# Packing Against an Acid-Studded Helical Surface: A Nanobody Worked Example

The target is a HEAT repeat domain-containing protein from Pseudomonadota, and the binder is a nanobody, a single antibody domain that reaches its target mainly through three loops, CDR1, CDR2 and CDR3. The site lies on the target's helices and poses a mixed chemical problem. Leucines, alanines, phenylalanines and a valine offer greasy surface to cover, but acidic side chains stand among them. A binder must bury the nonpolar patches without leaving the acids poorly matched.

Nothing here has been measured: the complexes are computer models, and every effect on binding is a prediction made by scoring those modelled interfaces. Whether any of these designs really binds is unknown.

Target sequence: MRSRNAVDAEGGFLVLQRIASNRVAELLAEFETETDEGVRCWLLELIGEARSPAGFDLFCEQFAVGRESLRNWGIRGLQLLATPEARSFLYERGLPRTPA

Starting nanobody sequence: EVQLLESGGGLVQAGDSLRLSCAASGRTFSIYATGWFRQAPGKEREFVAAINRFSGRTYYADSVKGRFTISRDNAKNTVYLQMNSLKPEDTAIYYCAATTRVSALDPSDESQYDYWGQGTQVTVSS

In silico complex, binder last:
């Protein structure tokens, strides 16, 4: 659980009290328009922690085209999601299916 | 920008197969998903199939499941629609569409696609 007041500043760019599948769409929309790589990494981390299937395609994209940090967060998102699809994607590419 | 060009349409008989191609050019690595839509005379355009570029996940309208297969060749920037067991009700102009938006979570929603081809005619006679 996160306090909205404590994280409304610059470092608390996205404070979502609730990380549910219907809230992931809002995080995806924010990721789509965000240009700051640091904030994009934060968004991708939050989407990964939601463990929602709605993030699957984005994690695959960031693995394929993301720069260093974004790529790693994409892999992490797939590992956290742990669906059969995500595990197969990681396995086919020689990536660990569980976080280090 | 992304440009899309459909090909492979034509006149066939019921029961025949046909393969449509959608060749993408321009900023193709920004494409997130590609879909096929179709519009029969006097009807609204409807979703047929879609594929995510990176995950390879596919989606189909109920009316084509088991008969149509969408696939991709990322090296050629081309998406294919294999249409088997064609019926007269499959007669339509088939449009290829692409989205670059990661928030486009509903592949059947045509408003989520920003780039469209000109369409290719498929006519299935009985």

Residues are numbered sequentially along each chain, not by an antibody scheme. On the target, the nonpolar surface includes A25, L28, A29, L58, A64 and V65, and the acids include E32, D57 and E61. In the starting model, the binder's CDR1 residue Y32 and CDR2 residues N52, F54 and S55 cover the region from F56 to V65. CDR2 residue R57 forms a salt bridge with the target's E85. CDR3 residues R101, V102, S103 and L105 lie along the helix that carries L28 and E32. Each step below mutates the best design so far, called the parent.

## Step 1: N52→K

This mutation replaces a neutral polar side chain in CDR2 with a longer, positively charged one. According to the prediction, the N52K variant binds the target no differently from the parent. In the parent, N52 rests against the target's D57 and hydrogen-bonds to it. K52 keeps the contact and exchanges the hydrogen bond for a salt bridge. Elsewhere, the binder's L105 loses its contact with A25. A plausible reading is that either side chain satisfies the acid about equally well. The parent remains the starting design.

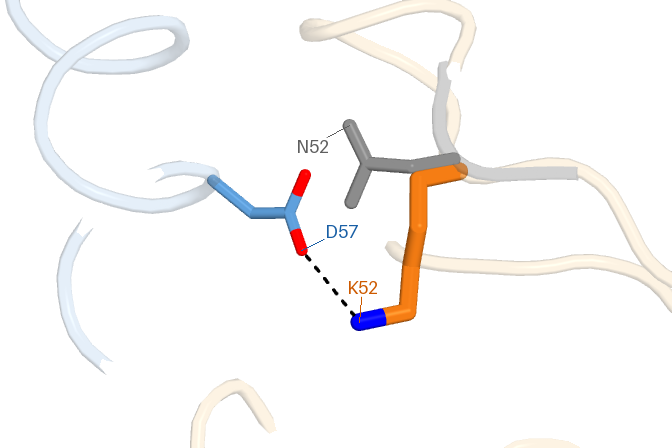
N52→K in close-up, with the old side chain in gray, the new one in orange and the target's D57 in blue. The close-ups each come from a single predicted structure, whose polar contacts are dashed; the text counts only contacts that most of the models share.

## Step 2: Y32→F

Here a CDR1 tyrosine loses its hydroxyl group and becomes phenylalanine. For the binder in complex with the target, Y32F is predicted to be a strongly affinity-enhancing change. The tyrosine lies against the target's D57 and E61, and its side chain hydrogen-bonds to the backbone of L58. F32 gives up that hydrogen bond but now packs against L58 as well as the two acids. The backbone of the binder's S103 also gains a hydrogen bond to E32. The likely reason is that a wholly nonpolar ring suits the leucine better than one carrying a polar group. Y32F becomes the parent.

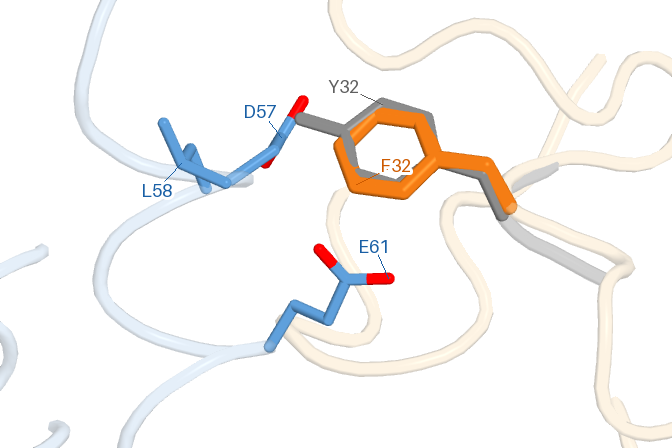
Y32→F beside the target's D57, L58 and E61.

## Step 3: F29→V

This mutation trims a CDR1 aromatic to a small branched side chain. As a variant of the parent, F29V is predicted to be a much weaker binder of the target. F29 has no steady contact with the target in the parent, and the model of the variant does not settle on a reliable arrangement. No lost contact can therefore explain the result. One possibility is that the bulky ring helps to support the loop from within the binder, but the model does not establish this. The parent is still Y32F.

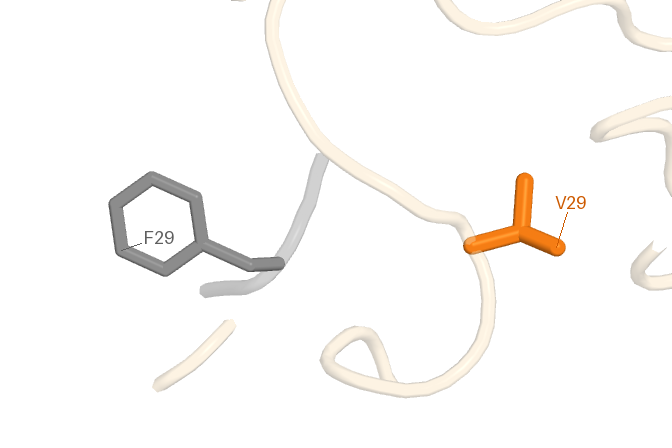
F29→V, with the variant laid onto the parent's pose; no target residue is close enough to be drawn.

## Step 4: V102→A

In CDR3, valine is shortened to alanine. According to the prediction, the V102A variant binds the target much worse than the parent. V102 sits against the target's E32 and L58, and its backbone hydrogen-bonds to E32. With alanine, the model gives no dependable placement of the binder, so the new contacts cannot be read. Alanine's smaller nonpolar surface may simply offer too little to hold here. Y32F stays as the parent.

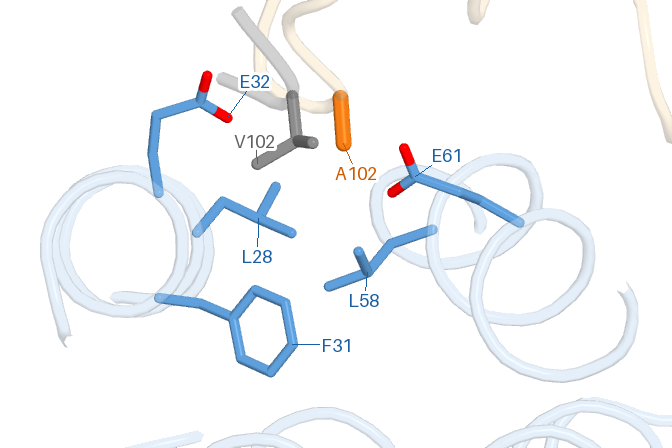
V102→A near the target's L28, F31, E32, L58 and E61.

## Step 5: R101→T

The neighboring CDR3 residue changes from a long, positively charged side chain to a short, neutral one. For the binder in complex with the target, R101T is predicted to be a strongly affinity-reducing change. In the parent, R101 lies against the target's E32. The variant again lacks a trustworthy pose, so its contacts say little. The loss of a positive charge beside an acid is a reasonable explanation, though an unconfirmed one. The parent is unchanged.

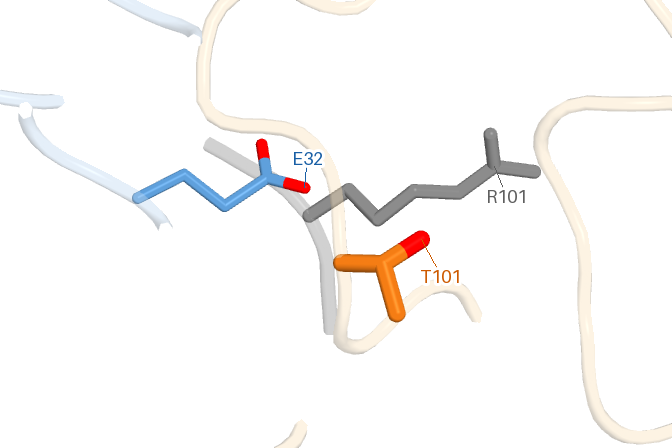
R101→T beside the target's E32, with the variant laid onto the parent's pose.

## Step 6: R53→W

This CDR2 mutation exchanges a charged side chain for a large aromatic one. As a variant of the parent, R53W is predicted to be a stronger binder of the target, by a plain margin. Neither R53 nor W53 makes a steady contact with the target, and no other contact changes. The interface therefore offers no explanation for the gain. The parent is now Y32F/R53W.

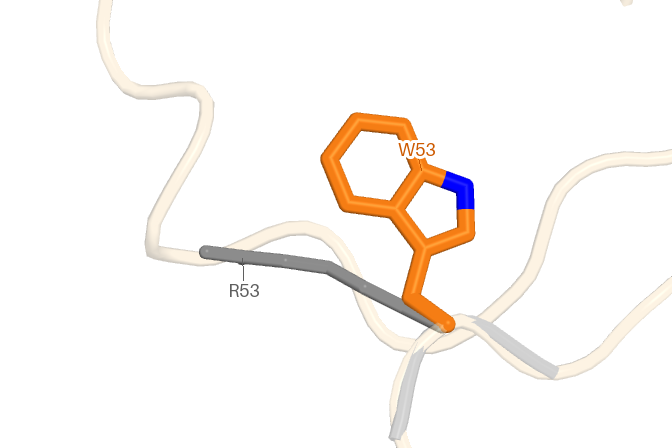
R53→W, with no target residue close enough to be drawn.

## Step 7: V102→P

Position 102 is mutated again, this time to proline. According to the prediction, the V102P variant binds the target much worse than the parent. V102's backbone hydrogen bond to E32 disappears, and P102 only grazes the target's F31, L58, E61 and Q62. The disturbance spreads: F32 leaves D57 and L58 for V65, and S103 loses L28. N52 gains a hydrogen bond to E61, and the side chain of R57 gains one to the backbone of P53, but these do not rescue the prediction. Proline's rigid ring probably prevents the loop from keeping its earlier shape. Y32F/R53W remains the parent.

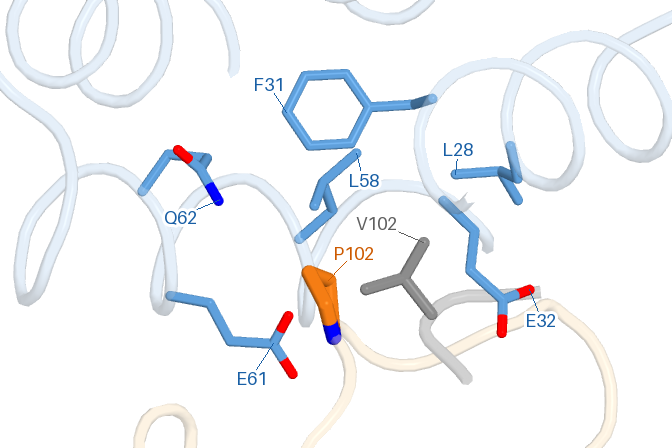
V102→P near the target's L28, F31, E32, L58, E61 and Q62.

## Step 8: V102→A

The alanine mutation of Step 4 returns, now in a parent that also carries W53. For the binder in complex with the target, V102A is again predicted to be a strongly affinity-reducing change. This time the contacts are readable. A102 keeps the backbone hydrogen bond to E32 and the packing against L58, but its side chain no longer rests against E32. The surviving hydrogen bond is evidently not enough in this model, which fits the idea that valine's extra bulk matters. The parent does not change.

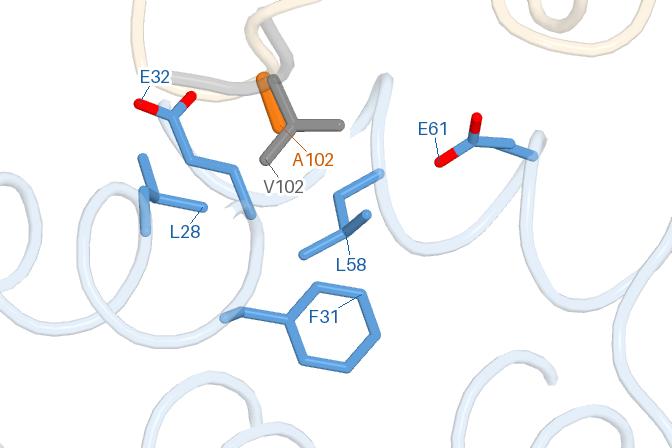
V102→A in the newer parent, near the target's L28, F31, E32, L58 and E61.

## Step 9: R101→P

Arginine 101 is now replaced by proline, which is rigid and uncharged. As a variant of the parent, R101P is predicted to be a much weaker binder of the target. The parent's arginine lies against E32, while the variant yields no pose firm enough to interpret. Like threonine at this position, proline removes the positive charge facing the acid, and that shared loss may be part of the cause. Y32F/R53W is kept.

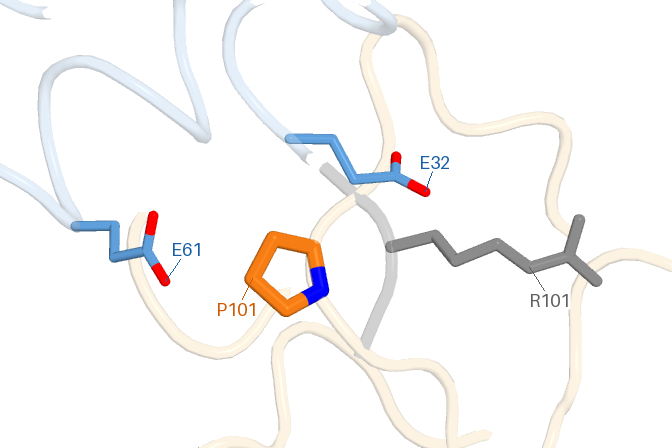
R101→P beside the target's E32 and E61, with the variant laid onto the parent's pose.

## Step 10: F32→W

The CDR1 phenylalanine becomes tryptophan, a larger aromatic. According to the prediction, the F32W variant binds the target much worse than the parent. W32 itself still touches D57, L58 and E61, just as F32 does. The differences lie in its neighbors: F54 loses A64 and V65, and the backbone of V102 loses its hydrogen bond to E32. The larger ring may be accommodated only by shifting the surrounding contacts. The parent stays as it was.

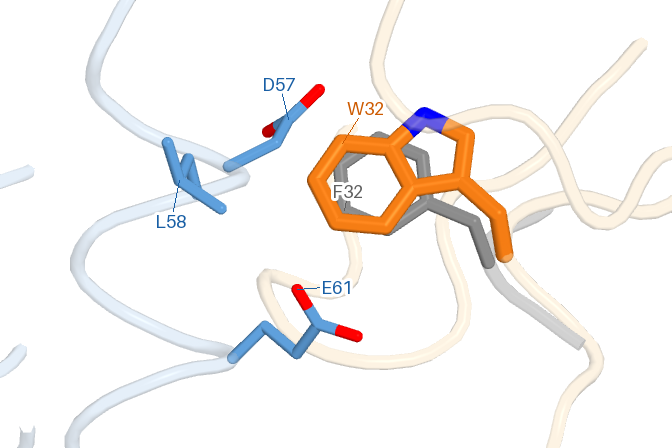
F32→W beside the target's D57, L58 and E61.

## Step 11: F32→M

The same position now receives methionine, which is nonpolar but flexible and not aromatic. For the binder in complex with the target, F32M is predicted to be a strongly affinity-reducing change. M32 keeps only E61, losing D57 and L58. S103 also loses its packing on L28 and A29 and its side-chain hydrogen bond to E32. In return, V102 reaches F31, and the side chain of R57 hydrogen-bonds to the backbone of P53. A flexible chain appears to be a poor substitute for a flat ring here. Y32F/R53W is still the parent.

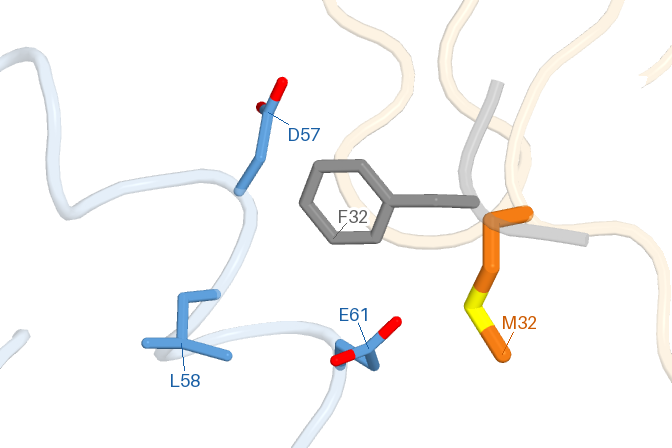
F32→M beside the target's D57, L58 and E61.

## Step 12: Y59→V

Toward the end of CDR2, a tyrosine becomes a smaller, nonpolar valine. As a variant of the parent, Y59V is predicted to be a stronger binder of the target, again by a plain margin. Y59 hydrogen-bonds to D57, whereas V59 has no steady contact with the target. Meanwhile, the salt bridge of the binder's R57 moves from E85 to D57. The gain may come from leaving D57 to a positively charged partner. The parent becomes Y32F/R53W/Y59V.

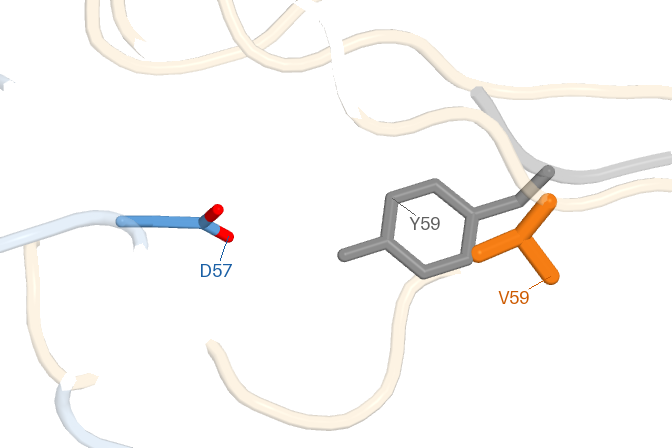
Y59→V near the target's D57.

## Step 13: V102→N

Valine 102 is replaced by asparagine, which is polar. According to the prediction, the V102N variant binds the target much worse than the parent. N102 retains L58 and gains both packing and a hydrogen bond at E61, but it gives up its packing and backbone hydrogen bond at E32. S103 picks up packing on E32 and loses A29. A polar side chain seems ill suited to a place where valine offers a nonpolar surface. The parent is retained.

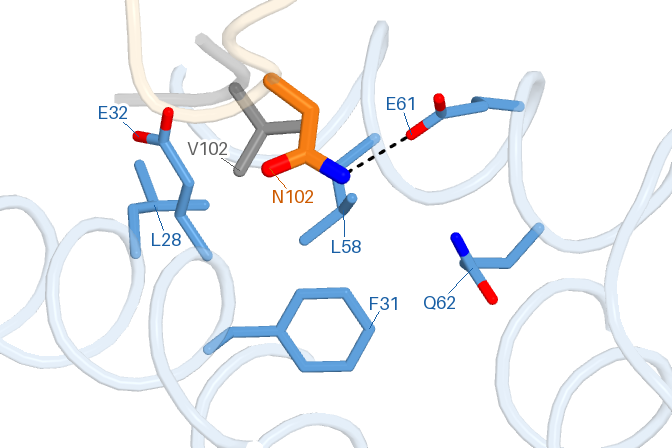
V102→N near the target's L28, F31, E32, L58, E61 and Q62.

## Step 14: N52→G

Position 52 in CDR2 now loses its side chain altogether. For the binder in complex with the target, N52G is predicted to be a strongly affinity-reducing change. N52 rests against D57 in the parent, and G52 has no steady contact with the target. The backbone hydrogen bond from V102 to E32 is lost as well. Glycine has no side chain with which to meet the acid, which probably contributes. Y32F/R53W/Y59V remains the parent.

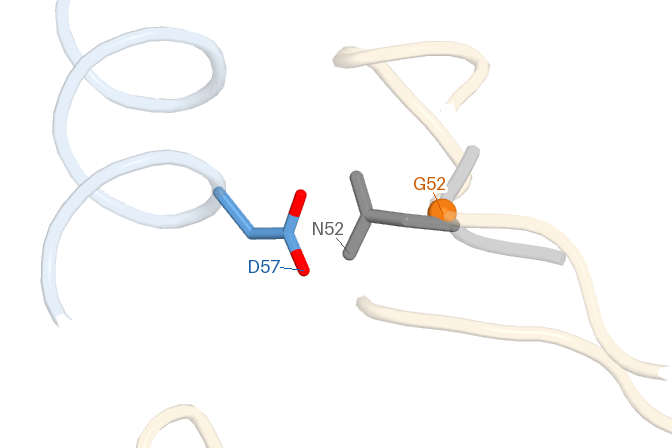
N52→G near the target's D57.

## Step 15: S103→W

In CDR3, a small serine becomes a bulky tryptophan. As a variant of the parent, S103W is predicted to be a much weaker binder of the target. S103 nestles against L28 and A29 and hydrogen-bonds to E32 through both side chain and backbone. W103 loses all of this and makes only slight contact with D57. R101 gains a salt bridge with E32, but F32 loses L58, R57 loses F56, and V102 loses its backbone hydrogen bond. The large ring probably does not fit where serine did. The parent stands.

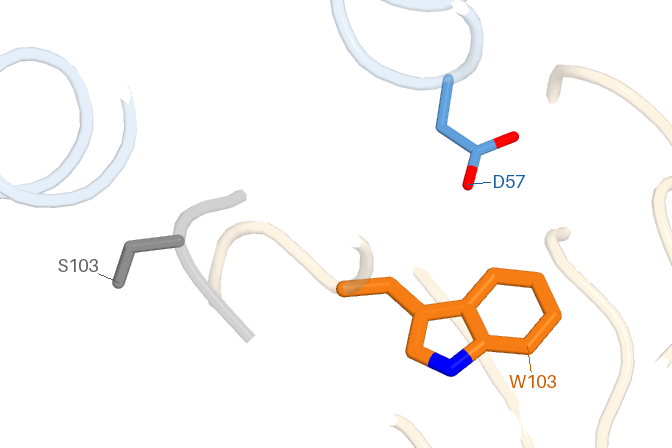
S103→W near the target's D57, with the old binder laid onto the new pose.

## Step 16: F54→I

The CDR2 phenylalanine that covers the target's nonpolar patch becomes isoleucine. According to the prediction, the F54I variant binds the target much worse than the parent. I54 keeps C60, E61 and A64 but loses V65. F32 also loses D57 and L58, and R101 loses E32. New contacts appear, including packing of R57 on D57 and hydrogen bonds to E61 from N52 and from the backbone of S103. Isoleucine is nonpolar too, so the likely shortfall is the size and flatness of the ring. The parent is not replaced.

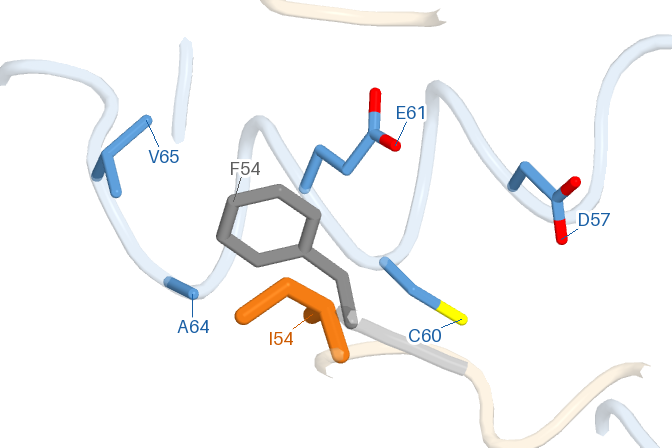
F54→I beside the target's D57, C60, E61, A64 and V65.

## The Final Design

The best design overall is Y32F/R53W/Y59V, which is predicted to bind far better than the starting nanobody. Its modelled interface is confident, with F32 and F54 covering the nonpolar surface, R57 paired with D57, and CDR3 held against L28, A29 and E32.

Final nanobody sequence: EVQLLESGGGLVQAGDSLRLSCAASGRTFSIFATGWFRQAPGKEREFVAAINWFSGRTVYADSVKGRFTISRDNAKNTVYLQMNSLKPEDTAIYYCAATTRVSALDPSDESQYDYWGQGTQVTVSS

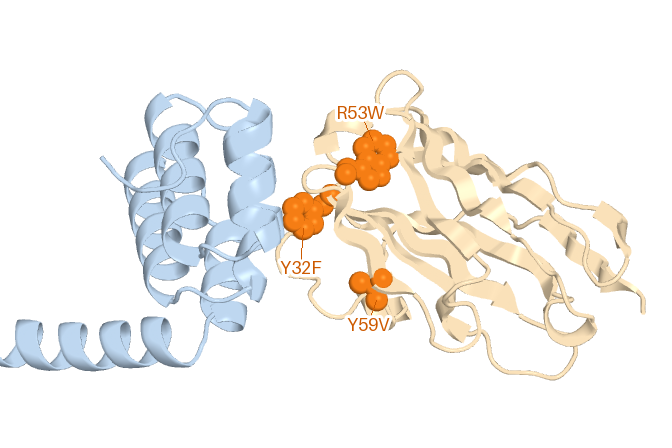
The whole final complex, with the target in pale blue, the binder in pale orange and the side chains that differ from the start as orange spheres.

## What This Target Wants from a Binder

The predictions favor phenylalanine at position 32, against D57, L58 and E61. Tyrosine ranks lower, and tryptophan and methionine fall far behind the phenylalanine parent. Position 54 also favors phenylalanine, over C60, E61, A64 and V65, although isoleucine is the only alternative tried. Position 102 favors valine: alanine, proline and asparagine all fare much worse, even when some contacts survive.

Near the acids, the preferences are more varied. Position 52 needs a side chain that can meet D57. Asparagine and lysine are predicted to be equivalent in the starting design, while glycine is poor in the later parent. Position 101 favors arginine beside E32 over threonine or proline. Position 103 favors a small serine over tryptophan. Valine at 59 goes with a salt bridge between R57 and D57, though R57 itself is never mutated.

Two lessons lie outside the direct contacts. F29 is best left alone despite not touching the target, and W53 helps for reasons the model does not show. Overall, the predictions favor flat aromatic rings over the greasy patches, a compact nonpolar residue at 102 and suitable partners for the acids. They advise against oversized rings at 32 and 103, proline at 101 or 102, and the loss of the side chain at 52.